# Fitting a helical minibinder to serine/threonine kinase 32B

The site considered here on vertebrate serine/threonine kinase 32B is a largely helical surface where aliphatic and aromatic side chains lie among acidic and basic ones. A binder must cover the nonpolar patches while accommodating the charges beside them. The candidate is a 63-residue minibinder with three helices.

Target sequence: QVCIVQKRDTRTMYAMKYMNKQVCIERDEVRNVFRELQIMQELEHTFLVNLWYSFQDEEDMFMVVDLLLGGDLRYHLQQSTRFQEEAVRLYLCELSLALDYLQQRHIIHRDIKPDNILLDEHGHAHITDFNIATVVKEGEQASSMAGTKPYMAPEMFRSYVEGAPRYSSAVDWWSLGVTAYELLRGWWPVRP

Starting binder: MTLREKLIEELERLENAPGANDKEELKAAFKRIKALAIESAESEEEKEMIKALFDEIEKELDK

Structure prediction before any mutation:
């Protein structure tokens, strides 16, 4: 649930994401929402969708984030079939800077895909949707299976064969690669 | 300055002046991105898988 809002004193426009507390309790999502908020509060980067304000009232929780009006890359891929090589090169630069930023802060996004990459009015890419992001300290590895299967790194799938899965920030770089390949080809192949 | 810091600085320079970059600088940027992706991996198996994927992407970019 999202609406556009304006900060009165600066007249800056933002997106406000909100969700009902009772629904979160019923879906057992309170911990996940709180973790997402805690992660986003520590982040600020040109190529992320940044959190600026958060608050709550009696019934709802609110997050005020960057307003990005250029649509997501899934939408654009569907409109154009595929992207030009130069555009993909520039997206890769922007997204790589964002992924490096996250990695240095020990955050794994875990759901990098065209649907979670928004364009601003100038066509620059921003990573959004930290609802399944996790913090993994230096020397540690994440272990739960999460994300969108076609983009998931192979090591996330090996859990039932080799015991508990162990993976690192490399899973986001893998997902970025699959995303880039899809933008260039216009297809969603599972390549060996 | 570490290798990683140099790669990041070079990518940031590219982004700050995108309309001025020639084809060769964009190709060099991808090689830096590939290096960052490979360095993110902890095991040699992961590094080889990432390299193989990014090599395929490079082939598509260079067509």
């Amino acid at each position: 649930q999202v609406c556009i809002v304006q900060k009165r004193d600066t007249r800056t426009m933002y997106a406000m994401k909100y969700m009902n507390k009772q629904v979160c309790i019923e879906r057992d999502e309170v911990r996940n929402v709180f973790r997402e908020l805690q992660i986003m509060q520590e982040l600020e980067h040109t190529f992320l969708v940044n959190l600026w304000y958060s608050f709550q009232d009696e019934e709802d929780m609110f997050m005020v984030v960057d307003l990005l009006l250029g649509g997501d890359l899934r939408y654009h891929l569907q409109q154009s079939t595929r992207f030009q090589e130069e555009a993909v090169r520039l997206y890769l630069c922007e997204l790589s800077l964002a992924l490096d930023y996250l990695q240095q802060r020990h955050i794994i996004h875990r759901d990098i895909k065209p649907d979670n990459i928004l364009l601003d009015e100038h066509g620059h890419a921003h990573i959004t949707d930290f609802n399944i992001a996790t913090v993994v300290k230096e020397g540690e590895q994440a272990s739960s299976m999460a994300g969108t299967k076609p983009y998931m790194a192979p090591e996330m799938f090996r859990s039932y064969v080799e015991g508990a899965p162990r993976y690192s920030s490399a899973v986001d770089w893998w997902s970025l690669g699959v995303t880039a390949y899809e933008l260039l080809r216009g297809w969603w192949p599972v390549r060996p | 300055m570490t290798l990683r810091e140099k790669l990041i600085e070079e990518l940031e320079r590219l982004e700050n002046a995108p309309g001025a970059n020639d084809k060769e600088e964009l190709k060099a940027a991808f090689k830096r991105i590939k290096a960052l992706a490979i360095e993110s991996a902890e095991s040699e198996e992961e590094k080889e898988m990432i390299k193989a994927l990014f090599d395929e992407i490079e082939k598509e970019l260079d067509k």

All structures and outcomes are computed, with each effect judged by comparing predicted interfaces, and nothing is measured. Each variant is made from, and compared with, the best design so far, called the working design. Phe47 and all residues numbered above 63 belong to the target; other residues are the binder's unless stated otherwise.

## 1. Glu42Gln

Glu42Gln leaves predicted affinity about the same and is not kept. In the loop before the third helix, glutamate hydrogen-bonds to the target's Gln141 and rests against Ser168. Glutamine does both, suggesting that the negative charge is dispensable.

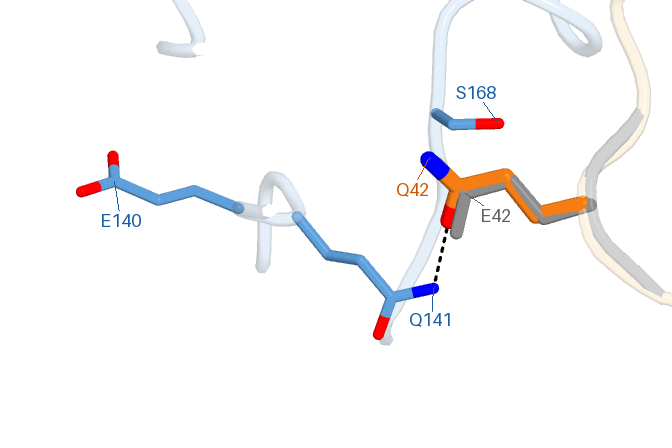
Glu42Gln beside Glu140, Gln141 and Ser168, with the old side chain in gray, the new one in orange and target residues in blue. Only one of the repeated predictions is pictured each time, with dashes for its possible hydrogen bonds; some don't hold up in repeat predictions, and the text doesn't count them.

## 2. Phe30Leu

Phe30Leu underperforms severely in silico and is discarded. The phenyl ring, on the second helix, lies against Leu92, which leucine only grazes. The binder shifts and its first helix changes contacts. Leucine is also hydrophobic, so the ring's reach and shape are probably what is missed.

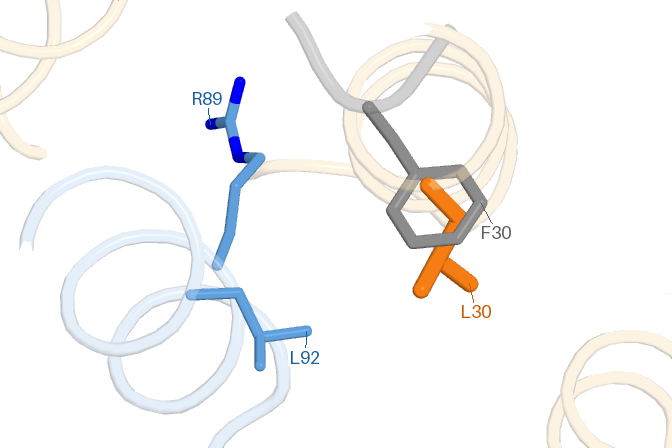
Phe30Leu with the target's Arg89 and Leu92.

## 3. Ala37His

Ala37His is predicted to be highly damaging and is dropped. The alanine methyl on the second helix sits against Trp173; with histidine, the complex can no longer be modelled with confidence. A larger, polar ring plausibly has no room where the helix approaches the tryptophan.

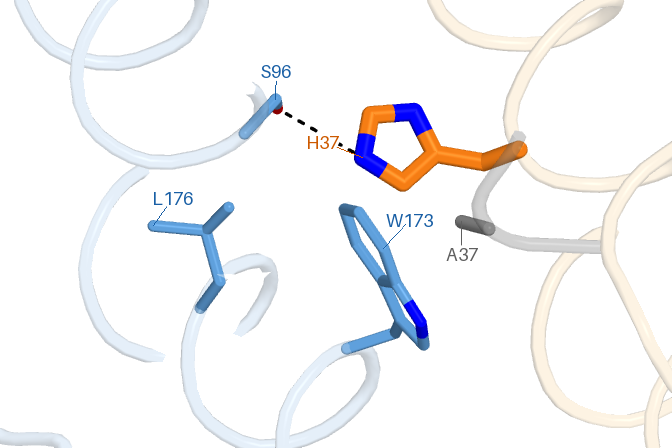
Ala37His near the target's Ser96, Trp173 and Leu176.

## 4. Glu12Trp

Glu12Trp is predicted to be tolerated, without a gain that would carry it forward. Glutamate on the first helix touches Leu97, whereas tryptophan finds no consistent partner. The original contact seems to matter little, and the added nonpolar surface goes unused.

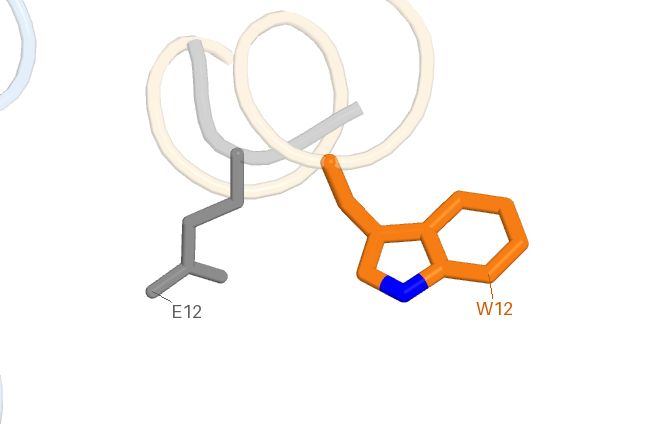
Glu12Trp, with the old binder laid onto the new pose and no target residue near enough to draw.

## 5. Glu42Lys

With Glu42Lys, predicted affinity hardly moves, so glutamate stays. Lysine keeps the contact with Ser168 but loses the hydrogen bond to Gln141. That bond, probably exposed to competing water, appears to contribute little.

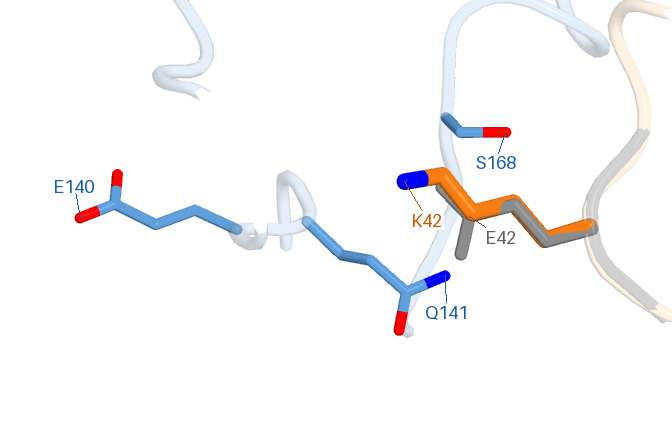
Glu42Lys beside the target's Glu140, Gln141 and Ser168.

## 6. Glu15Arg

Glu15Arg is expected neither to help nor to hurt, and is set aside. Glu15, on the first helix, touches Cys93 and Glu94, bringing two negative charges close together. Arginine removes that pairing but settles against Phe47, forming no salt bridge with Glu94. Reversing a charge does not guarantee an ion pair.

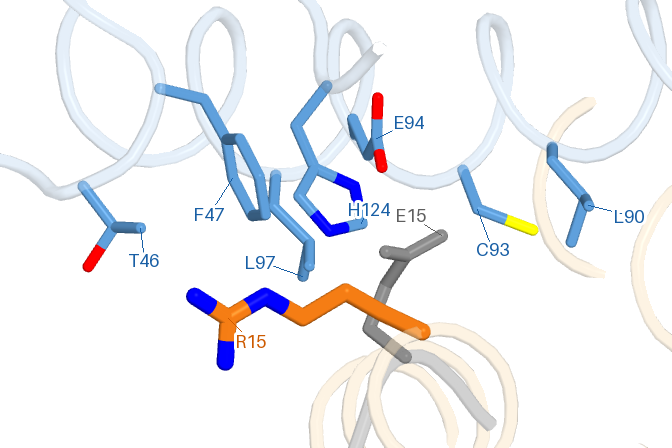
Glu15Arg among target residues including Phe47, Cys93, Glu94 and His124.

## 7. Glu15Gln

Glu15Gln performs like the working design in silico and is not adopted. The neutral amide gives up the contact with Cys93, hydrogen-bonds to Glu94 and His124, and leans on the histidine. Since neither replacement helps, the repulsion between the original glutamates is probably mild.

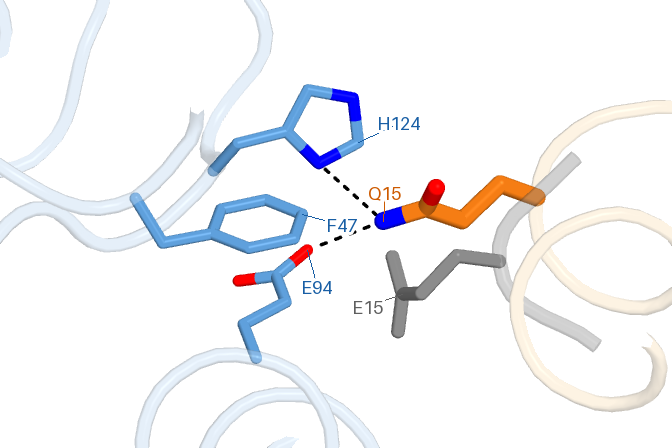
Glu15Gln with the target's Phe47, Glu94 and His124, the old binder laid onto the new pose.

## 8. Ile33Val

Predicted affinity increases with Ile33Val, which becomes the working design. One carbon smaller, valine on the second helix retains isoleucine's contacts with Leu92, Cys93 and Ser96. On the first helix, Leu7 gains Cys93 and Leu97, while Leu11 and Glu12 leave Leu97. The smaller residue may let the binder seat better, but Glu15Gln brings a similar rearrangement without benefit, so the contacts do not fully explain the gain.

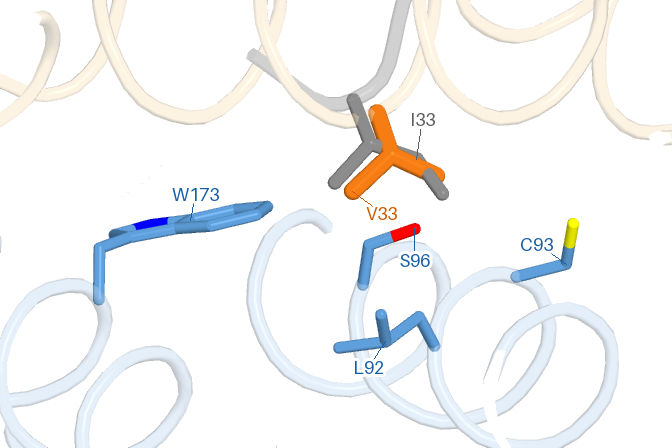
Ile33Val with the target's Leu92, Cys93, Ser96 and Trp173.

## 9. Leu53Phe

Leu53Phe is expected to hurt greatly and is rejected. Leucine on the third helix fits against Trp174 and Gly177, and the variant yields no reliable binding pose. Glycine lets a neighbouring helix come very close, probably leaving too little space for a rigid phenyl ring.

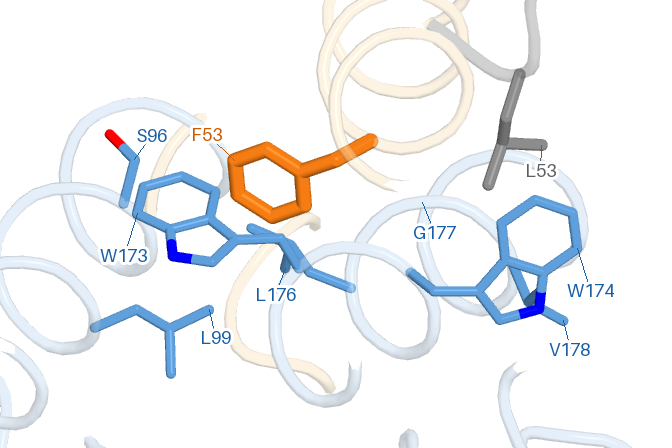
Leu53Phe, laid onto the earlier design's pose, near target residues including Trp173, Trp174 and Gly177.

## 10. Met49Glu

Met49Glu makes no appreciable difference to predicted affinity, and methionine is retained. Both side chains reach from the third helix to Pro154. Glutamate adds a salt bridge with Arg158 but also approaches the acidic Glu155, so attraction and repulsion may cancel.

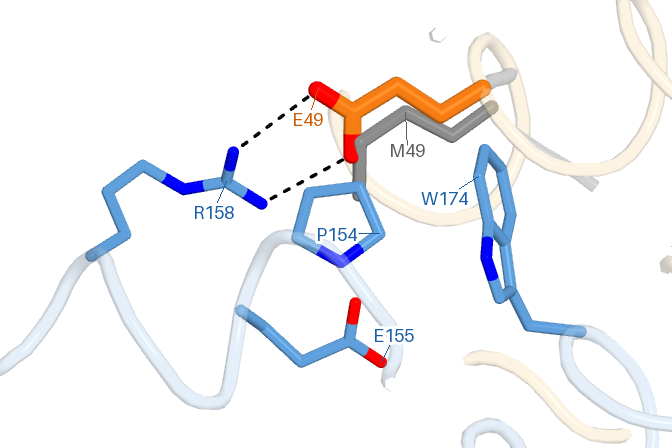
Met49Glu with the target's Pro154, Glu155, Arg158 and Trp174.

## 11. Glu60Arg

Predicted affinity decreases sharply with Glu60Arg, which goes no further. Near the end of the third helix, glutamate lies against Tyr181, Leu184 and Arg185, forming a salt bridge with the last. Arginine keeps only Tyr181, to which it hydrogen-bonds. That bond apparently cannot make up for the lost ion pair and packing.

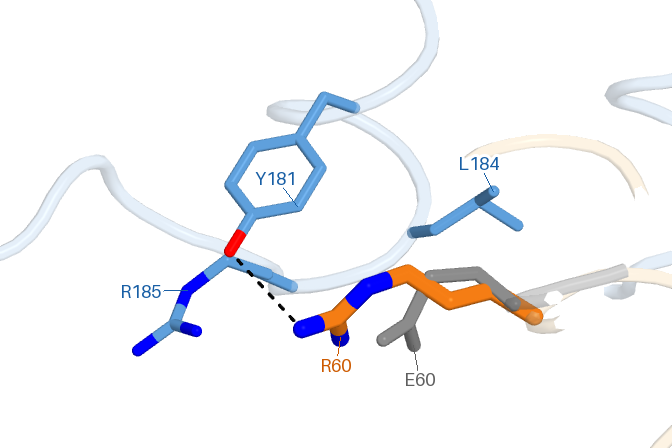
Glu60Arg with the target's Tyr181, Leu184 and Arg185.

## 12. Leu26Phe

Leu26Phe underperforms in silico, so leucine remains. In the working design, this second-helix residue contacts Glu86, Arg89 and Leu90. Phenylalanine keeps Arg89 but trades the others for Leu92 and Cys93, while Leu7 loses its hold on Cys93 and Leu97. The bulkier ring may disturb the seating of the first helix.

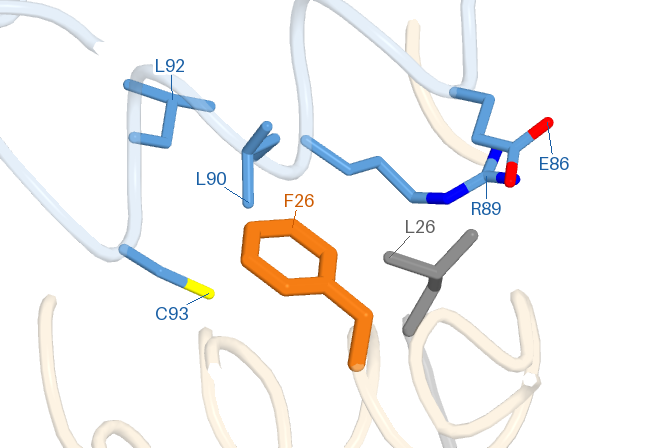
Leu26Phe with the target's Glu86, Arg89, Leu90, Leu92 and Cys93.

## 13. Leu7Val

Leu7Val is predicted to be damaging and is not carried forward. Leucine extends from the first helix to Cys93 and Leu97, while valine makes no lasting contact. Leu11 and Glu12 return to Leu97 without making up the loss. Valine is probably too short, and its β-branch is also less suited to a helix.

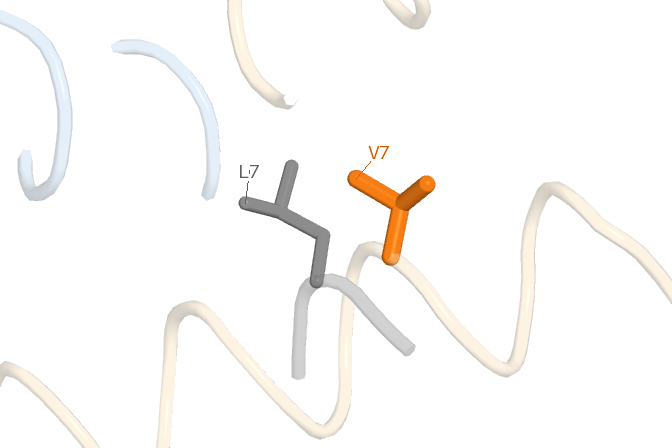
Leu7Val, with the old binder laid onto the new pose and no target residue within drawing range.

## 14. Leu11Tyr

Leu11Tyr outperforms the working design in silico and joins Ile33Val in it. Leucine on the first helix contacts Phe47, Cys93 and Glu94. Tyrosine keeps all three, reaches Leu90 as well, and hydrogen-bonds to Glu94. A ring tipped with a hydroxyl seems well matched to a nonpolar patch bordered by a carboxylate, although the shares of packing and hydrogen bonding cannot be separated.

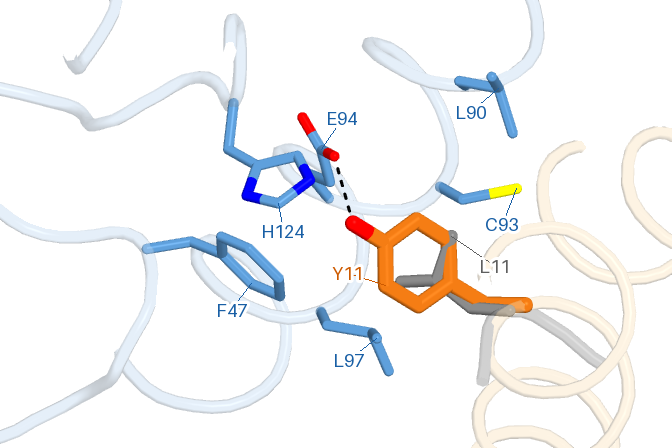
Leu11Tyr among target residues including Phe47, Leu90, Cys93 and Glu94.

## 15. Leu36Tyr

Leu36Tyr causes a steep decrease in predicted affinity and is discarded. Leucine on the second helix rests on Trp173, but with tyrosine the binder has no dependable placement. As at neighbouring position 37, crowding against the tryptophan is a plausible cause.

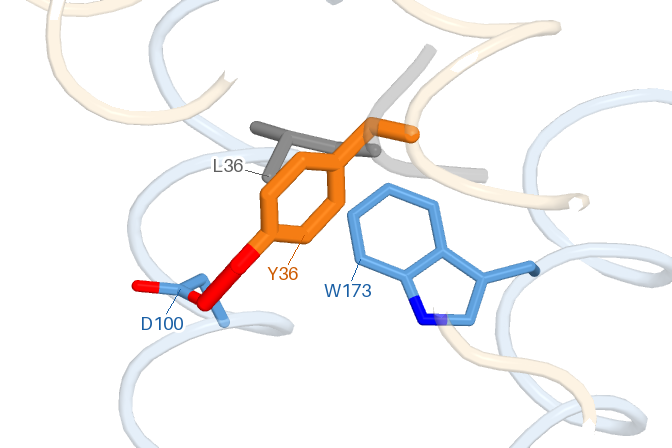
Leu36Tyr with the target's Asp100 and Trp173.

## 16. Ile8Val

Ile8Val is predicted to be neutral, and isoleucine stays. Either residue on the first helix touches Leu97. Unlike at position 7, valine is long enough to keep the contact, so the extra carbon seems unnecessary.

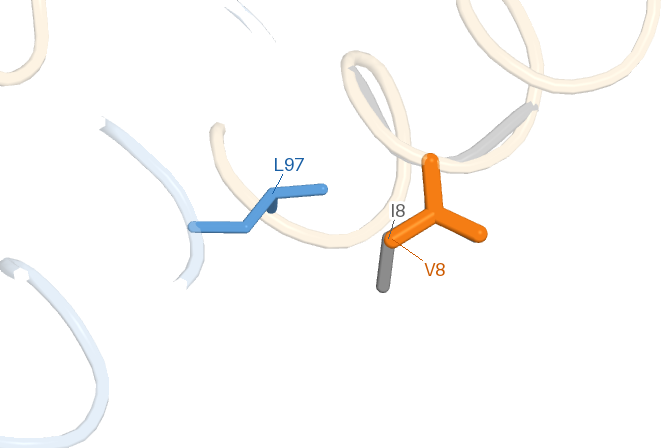
Ile8Val with the target's Leu97.

## 17. Leu61Gln

Leu61Gln is expected to hurt badly and is dropped. At the end of the third helix, leucine nestles among Glu85, Val88, Arg89 and Leu184. Glutamine loses Val88, and elsewhere Ile50 loses Trp173 and Trp174. Despite its charged neighbours, this position probably faces a nonpolar pocket, where an amide sheds water for little return.

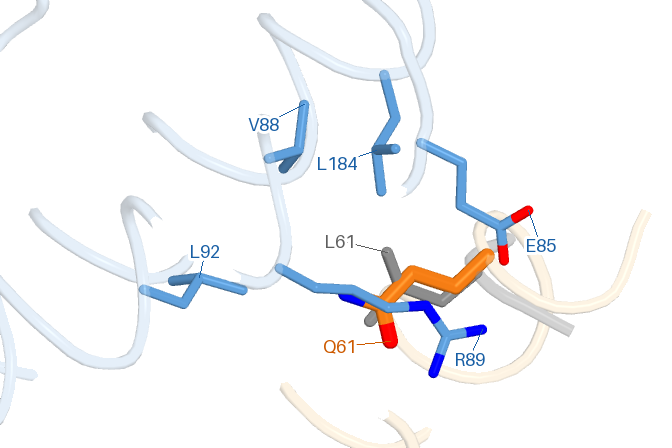
Leu61Gln with the target's Glu85, Val88, Arg89, Leu92 and Leu184.

## 18. Glu42His

Glu42His is predicted to be tolerated but offers no advantage, so it is not kept. Like lysine, histidine touches Ser168 and forgoes the hydrogen bond to Gln141. This loop position appears indifferent to which of these polar side chains it carries.

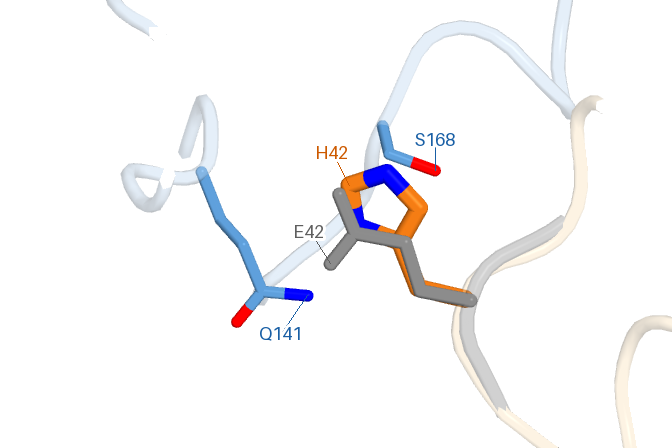
Glu42His beside the target's Gln141 and Ser168.

## What the target wants from a binder

The best design overall is Leu11Tyr/Ile33Val, which outperforms the starting binder in silico and has a confidently modelled interface.

Final binder: MTLREKLIEEYERLENAPGANDKEELKAAFKRVKALAIESAESEEEKEMIKALFDEIEKELDK

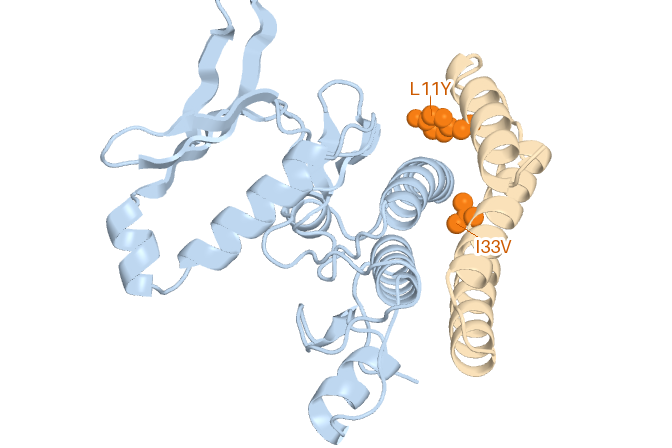
The final complex, with the target in pale blue, the binder in pale orange and the side chains changed from the start as orange spheres.

The predictions favor closely fitted nonpolar side chains across all three helices. On the first, they favor leucine at 7 to reach Cys93 and Leu97, and tyrosine at 11 to cover Phe47 and Leu90 while hydrogen-bonding to Glu94. On the second, they favor leucine at 26, phenylalanine at 30 and the compact valine at 33, with Leu36 and Ala37 against Trp173. On the third, they favor leucine at 53 over Gly177, leucine at 61 against Val88 and Leu184, and glutamate at 60 paired with Arg185.

They argue against introducing rings at 26, 36, 37 or 53, shortening 7 or 30, reversing the charge at 60, or placing an amide at 61. Positions 8, 12, 15, 42 and 49 accept the substitutions tried with little predicted change, even when a hydrogen bond or salt bridge is added.